Designing a nanobody against an HTH iclR-type domain-containing protein

Target sequence: MVRKVDQTKINKILEALKKHPEGTYVSQISRETNLAKTTVSYLINTKLKDKIQEIILGEKGLFKILKLKT

Starting nanobody, numbered sequentially along the chain: QVQLVESGGGLVQAGGSLRLSCAVSGRTSSIYVMGWFRQAPGKEREFVATILWRNGITLYADSVKGRFTISRDTAKNMVFLQMNSLKIEDTALYYCAVALRDSSGSYYRIDLPLYWGQGTQVTVSS

Modelled complex:
Amino acid sequence: MVRKVDQTKINKILEALKKHPEGTYVSQISRETNLAKTTVSYLINTKLKDKIQEIILGEKGLFKILKLKT
Amino acid sequence: QVQLVESGGGLVQAGGSLRLSCAVSGRTSSIYVMGWFRQAPGKEREFVATILWRNGITLYADSVKGRFTISRDTAKNMVFLQMNSLKIEDTALYYCAVALRDSSGSYYRIDLPLYWGQGTQVTVSS
């Protein structure tokens, strides 16, 4: 149950990332998937870490751009 | 070797509108993201808005969402900030910034520096 619910959310996030190969923001993924920003961030940093590249802009990580690894 | 020039700042009454422009020269084929930042006197520089260059996806600071719109003209290598419903607290030096594309695609995290313009002053009066 919990594992299957997590996989459904993971698949939604992956689909959102595939739409934007140049990158996107957590807020855009949240909007497209109807998942909370905190849920998106959690899954990206835990279950999807090996598939994601984070692009950090500016001093001290002012904001992040997220994309799938090529 | 990348240069940014902002324009369009000025004095405007609260509730008014202003449109900022930023022209980029040099390394324009490498533009990845552009954005606007601002610095009020005695405060640190803060994020306003960004736009991803190729797909047009935008991000806004909560303080300007619904009032400001970032846009781009990729043919002219320009970015714009339409500022509506201006408030006294929007008074600041507004900077254009650019991050350039990096070919290091295999790393989990890539840090891209921002290149800055000189800024254009926006002053909102009551």

Every structure and every effect on binding described here is computed, not measured in an experiment.

Round 1. Which way does Y107D shift affinity for the target? Prediction: neither way; affinity likely holds. Binder Y107, in CDR3, hydrogen-bonds through its backbone to target Q53, whereas aspartate only grazes that residue. The aromatic ring seems dispensable, and the starting design remains the baseline.

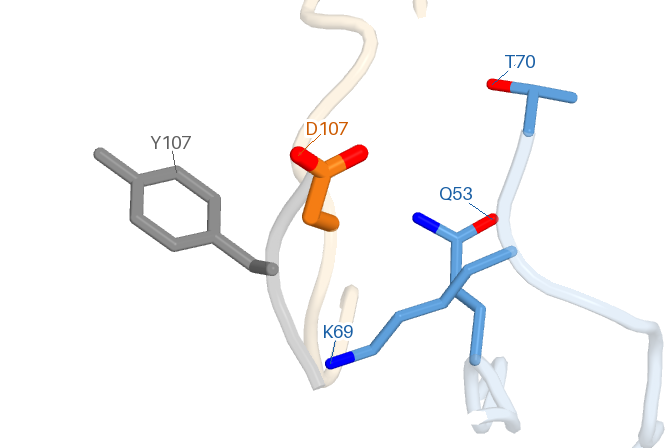
Y107D near target Q53, K69 and T70, with the old side chain gray, the new one orange and target residues blue. These views use one predicted model apiece and draw its polar contacts as dashes; a bond that most other predictions lack is treated as absent in the text.

Round 2. How does L114W change binding? Prediction: it boosts binding. In CDR3, the leucine rests against target G58, while tryptophan lies against target L57. A broad ring covering a hydrophobic side chain plausibly buries more nonpolar surface. L114W enters the baseline.

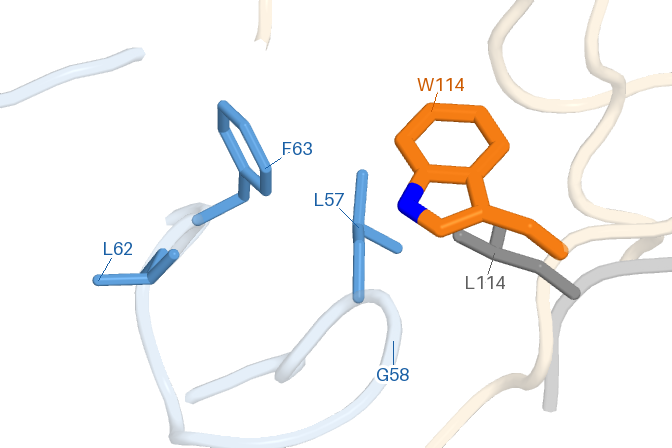
L114W beside target L57, G58, L62 and F63.

Round 3. Would ordering Y32M + R54Q + A99L give a better binder than the baseline? Prediction: no, a far worse one. In CDR1, methionine keeps the tyrosine's contact with target I55 but loses target I65 and a hydrogen bond to the target E22 backbone. In CDR2, neutral glutamine gives up the arginine's salt bridge to E22. Binder L99, in CDR3, gains packing on target L57, but that loop loses backbone bonds to target E54. No single replacement can be blamed, and none is kept.

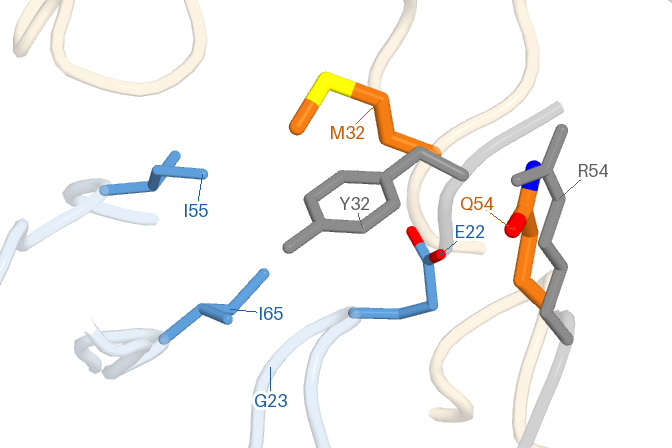
Y32M and R54Q with target E22, G23, I55 and I65.

Round 4. True or false: would L52F raise affinity? Prediction: false; affinity stays about level. This CDR2 leucine touches target G23, Y25 and I65, and phenylalanine adds E22 and T24. However, binder N55 loses its hydrogen bond to G23, and binder I57 slips off T24 and Y25. Gains and losses may cancel, and the baseline stands.

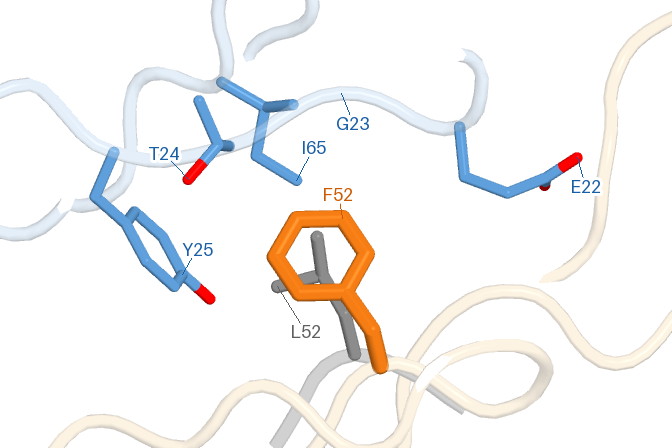
L52F among target E22, G23, T24, Y25 and I65.

Round 5. Does Y32N + Y108K + L112Y strengthen or weaken binding? Prediction: it weakens binding greatly. The small, polar asparagine loses the bond to target E22 and hardly reaches target I55 and I65. Lysine keeps the backbone bond to target E54 but stops packing on target K49 and K69, whose charge it shares. In CDR3, Y112 still covers target I55 and L57 but loses the backbone bond to G58. Any of these could contribute, and all are dropped.

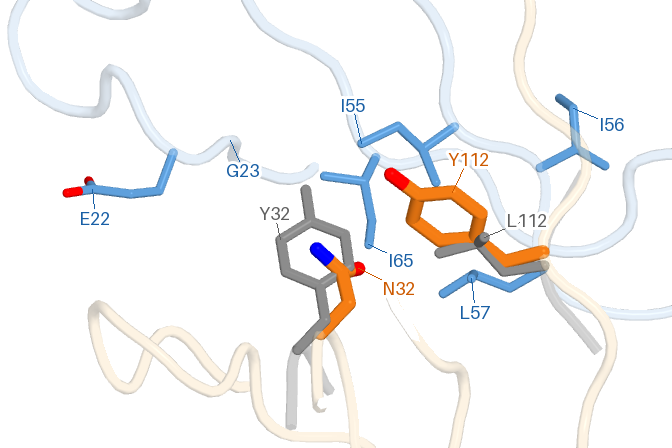
L112Y and Y32N with target E22, I55, I56, L57 and I65.

Round 6. In which direction does N55L + I57F + L112A move affinity? Prediction: sharply downward. In the baseline, binder N55 bonds to target G23, binder I57 sits against target H20, T24, Y25 and Q28, and binder L112 covers target I55 and L57. The variant has no reliably modelled placement, so its contacts cannot be read. Disturbing CDR2 while trimming a hydrophobic CDR3 side chain may be too much. The baseline is unchanged.

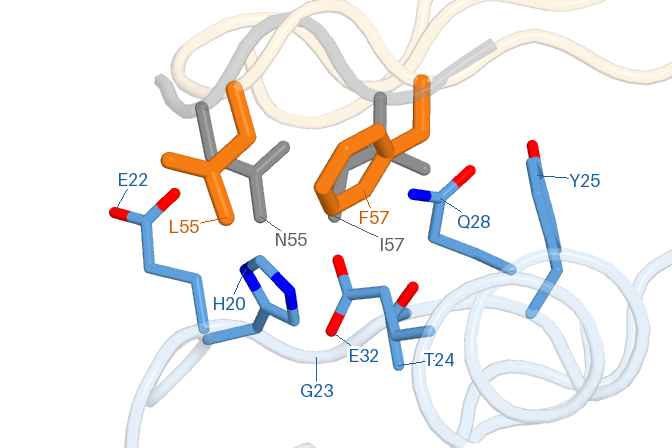
I57F and N55L near target H20, G23, T24, Y25 and Q28.

Round 7. What does N55L alone do to binding? Prediction: it erodes binding. Leucine cannot make the asparagine's hydrogen bond to the target G23 backbone and only brushes target K19 and H20. A greasy side chain may be ill suited to this polar loop, and N55 stays.

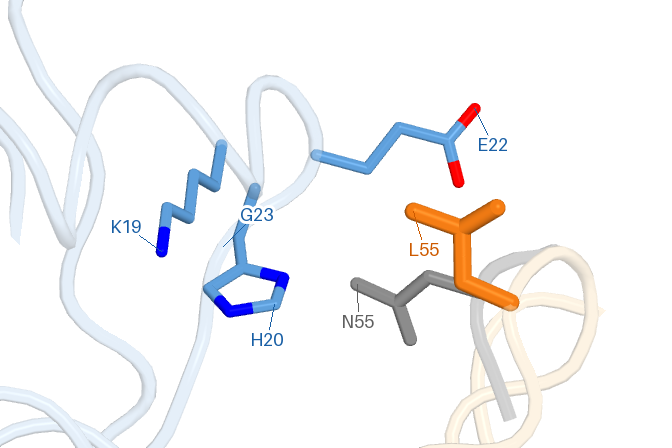
N55L beside target K19, H20, E22 and G23.

Round 8. Is Y107E worth ordering as a better binder? Prediction: no, it is about equivalent. Glutamate preserves the hydrogen bond to target Q53, which comes from the binder's backbone and needs no particular side chain. The baseline keeps tyrosine.

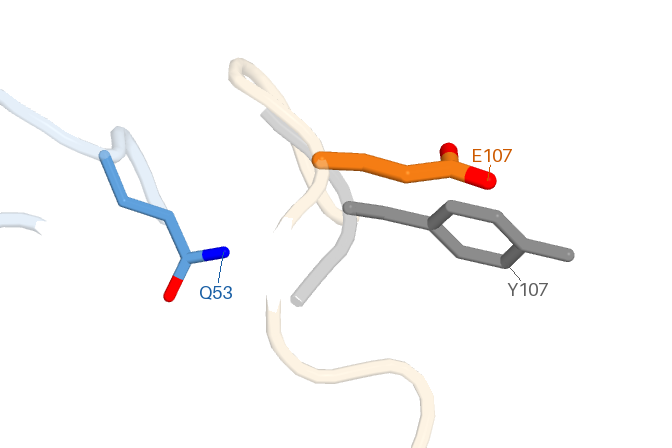
Y107E next to target Q53.

Round 9. True or false: does I110V boost affinity? Prediction: false; affinity holds steady. The shorter valine loses packing on target Q53 but retains the backbone bonds to target E54 and I56, while binder S106 picks up a backbone bond to Q53. This stretch of CDR3 pairs with a target strand, and that pairing appears to matter more than the missing methyl group. I110 is retained.

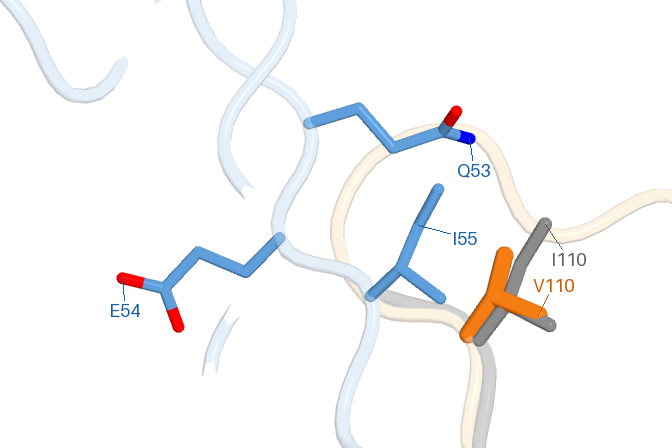
I110V along target Q53, E54 and I55.

Round 10. Is binding stronger or weaker with Y108S? Prediction: stronger. Tyrosine leans on target K49 and K69. Serine instead hydrogen-bonds to K69 and keeps the backbone bond to target E54, and binder S104 gains a backbone bond to target Q53. A small polar group may suit this lysine-rich edge better than a bulky ring. Y108S joins the baseline.

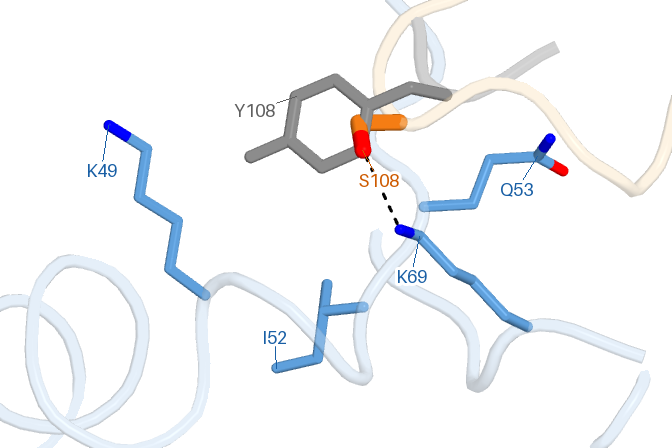
Y108S with target K49, I52, Q53 and K69.

Round 11. Where does N55D take affinity? Prediction: neither up nor down. Aspartate loses the bond to target G23 and only skims target H20, P21 and E22, while binder L52 and S104 also shed contacts. Since that bond is expendable here, leucine's penalty in round 7 may owe more to its nonpolar character. The baseline is unaltered.

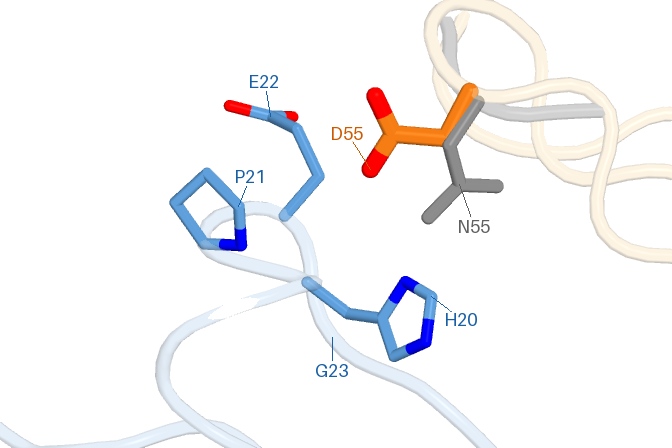
N55D near target H20, P21, E22 and G23.

Round 12. How does T50R affect binding? Prediction: it erodes binding severely. This CDR2 threonine hydrogen-bonds to target Y25. With arginine, the complex cannot be modelled with confidence, so the cause is uncertain, but a long, charged side chain may not fit the space. T50 stays.

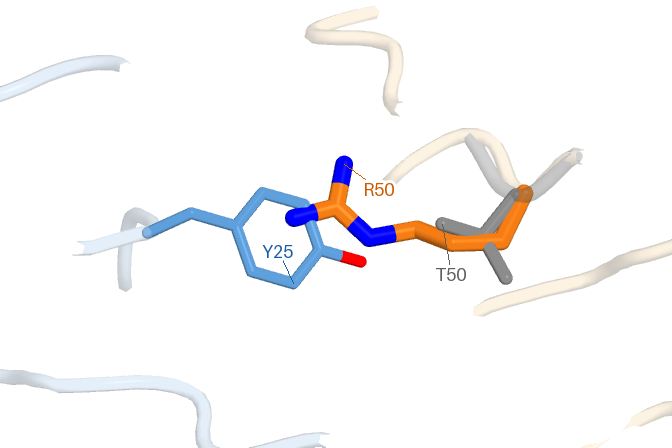
T50R beside target Y25, with the variant laid onto the earlier design's pose.

Round 13. Would ordering S106Y yield a better binder? Prediction: no, a comparable one. This CDR3 serine is at the fringe of target Q53 and K69, and tyrosine adds only a faint touch on T70, while binder S104 loses its bond to Q53. The extra bulk apparently finds nothing to settle against and is not adopted.

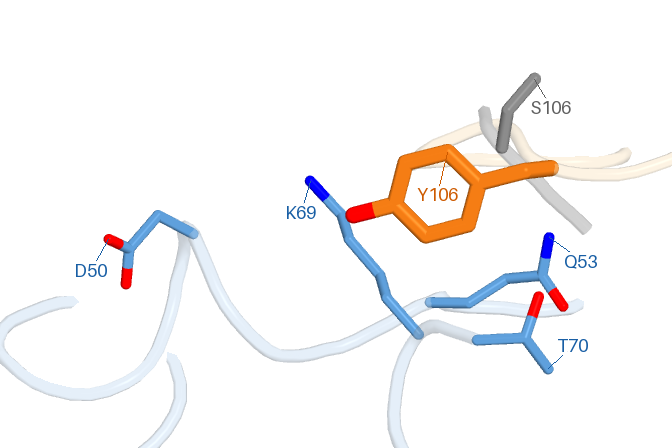
S106Y near target D50, Q53, K69 and T70.

Round 14. True or false: would L52F + I57L increase affinity? Prediction: true; affinity goes up. Phenylalanine keeps target G23, Y25 and I65 and adds E22. Binder L57 retains target H20, T24 and Q28 but releases Y25. Binder A99 now meets target L57, and binder N55 loses its bond to G23. L52F alone was neutral on an earlier baseline, so leucine may help accommodate the ring, though I57L is never tested alone. Both enter the baseline.

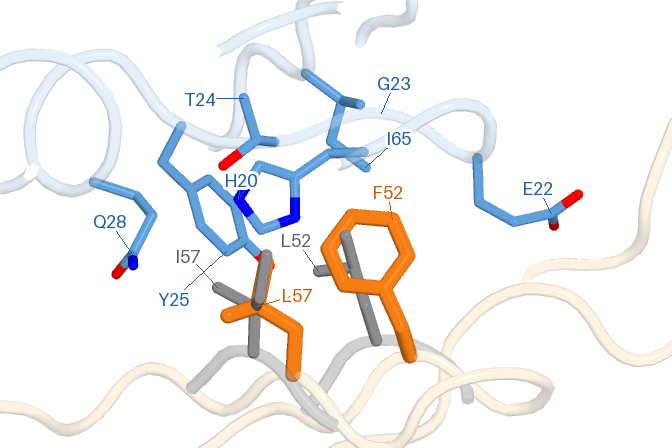
L52F and I57L with target H20, E22, G23, T24, Y25, Q28 and I65.

Round 15. Does L112D tighten or loosen binding? Prediction: it loosens binding drastically. Leucine covers target I55 and L57 and makes backbone bonds to I56 and G58. Aspartate holds no lasting contact, and binder S108 loses its bonds to target E54 and K69. A charge facing this hydrophobic patch probably unsettles the strand pairing. L112 stays.

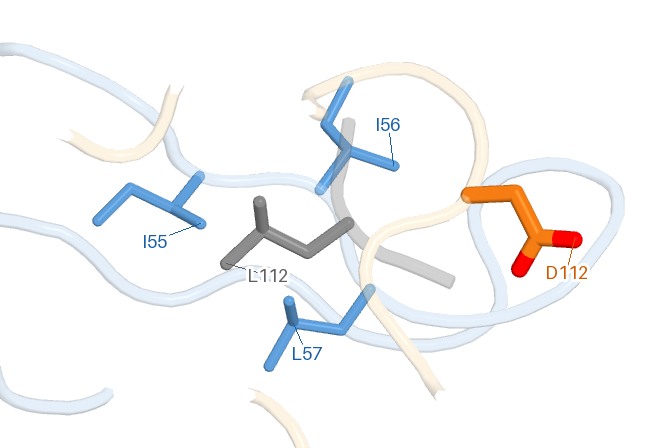
L112D facing target I55, I56 and L57.

Round 16. Which way does S106N push affinity? Prediction: neither; it is likely unchanged. Serine scarcely reaches target Q53, and asparagine makes no persistent contact, so little is lost or gained. The baseline keeps serine.

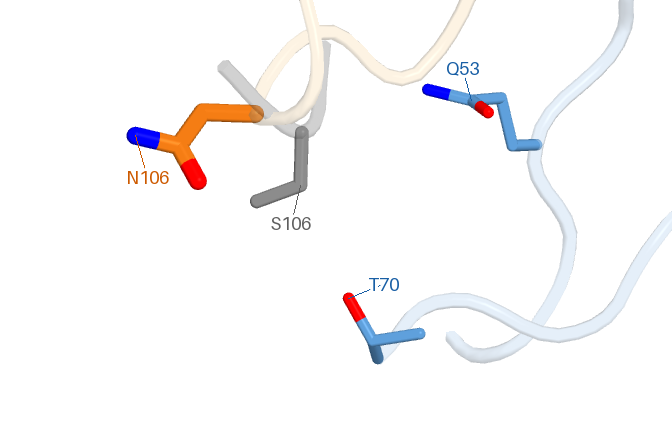
S106N near target Q53 and T70.

Round 17. What does S108N do to binding? Prediction: it leaves binding much as it is. Asparagine reproduces serine's backbone bond to target E54 and hydrogen bond to target K69, suggesting that either small polar residue serves. S108 remains.

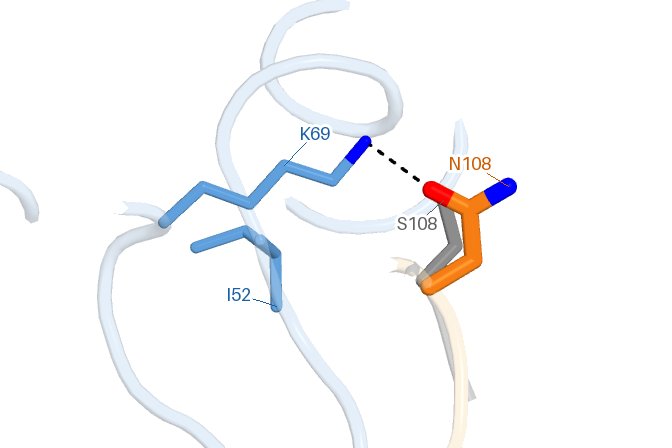
S108N with target I52 and K69.

Round 18. Would ordering N55D + S106N + Y107S improve on the baseline? Prediction: yes, it gives a better binder. Binder position 55 goes from grazing target H20 to resting on E22. Binder N106 now lies against target K69 and hydrogen-bonds to T70, including its backbone, while S107 keeps the backbone bond to target Q53. Binder K65 comes near the like-charged target R31, a possible cost. N55D and S106N were each neutral alone, so removing the ring at 107 may let N106 reach its partners, but Y107S is never isolated. All three are carried forward.

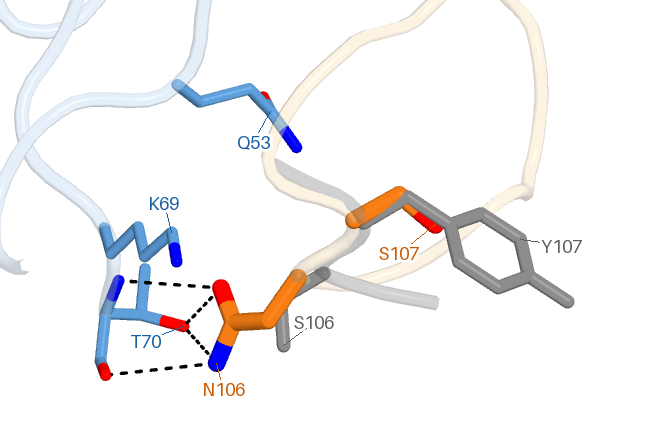
S106N and Y107S with target Q53, K69 and T70.

Round 19. True or false: does Y32W + L112F raise affinity? Prediction: false; affinity goes down. Tryptophan preserves the tyrosine's contacts and adds packing on target E22, but binder F52 and D55 lose theirs there. Phenylalanine keeps the backbone bonds and target I55 but loses target L57, and binder G105 lets go of target Q53. Either larger ring could be crowding its neighbours, and neither is kept.

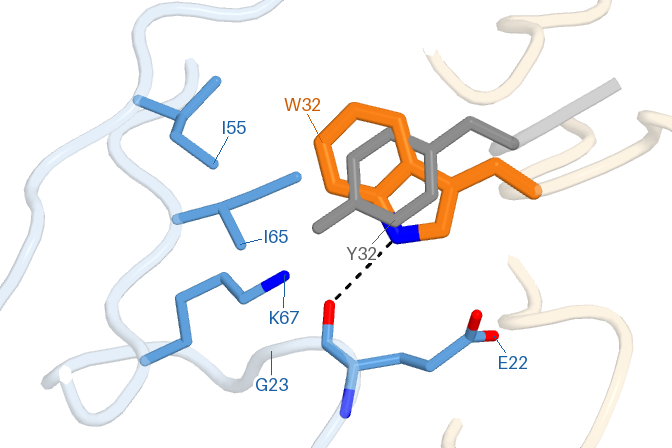
Y32W with target E22, G23, I55, I65 and K67.

The best design overall comes from round 18. It carries L52F + N55D + I57L + S106N + Y107S + Y108S + L114W and is predicted to bind far better than the start, with a confidently modelled interface.

Final sequence: QVQLVESGGGLVQAGGSLRLSCAVSGRTSSIYVMGWFRQAPGKEREFVATIFWRDGLTLYADSVKGRFTISRDTAKNMVFLQMNSLKIEDTALYYCAVALRDSSGNSSRIDLPWYWGQGTQVTVSS

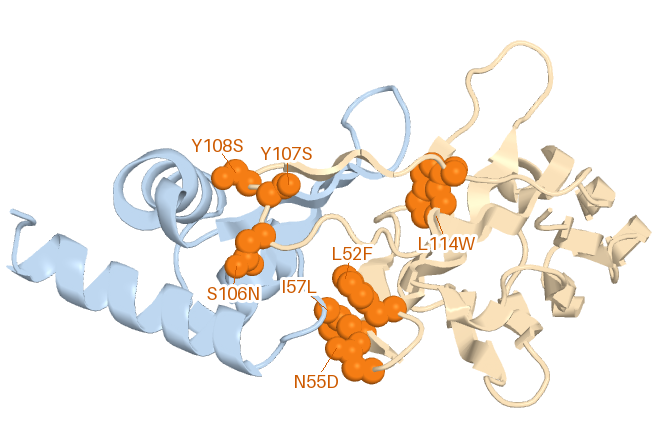
The final complex, with the target pale blue, the binder pale orange and side chains that differ from the start as orange spheres.

The predictions favor a CDR3 that pairs with the target from E54 to G58 through the backbones of binder positions 108, 110 and 112. Target I55 and L57 appear to want nonpolar cover, from leucine at binder 112 and tryptophan at 114. Isoleucine or valine serves at 110. Near target Q53, K69 and T70, small polar side chains at binder 106 to 108 are favored, with serine or asparagine at 108.

On the target's E22 to Y25 loop, the favored arrangement keeps binder T50 bonded to Y25, pairs phenylalanine at 52 with leucine at 57, and has asparagine or aspartate at 55. It also retains binder Y32, which spans target E22, I55 and I65, and binder R54, salt-bridged to E22, although both are only ever changed alongside other residues. Binder R101 also pairs with E22, and framework F37 and F47 rest on target F63, but these go untested.

The predictions argue against aspartate at binder 112, arginine at 50 and leucine at 55. Every variant that alters Y32 or L112 is predicted to bind worse, so both are best left as they are.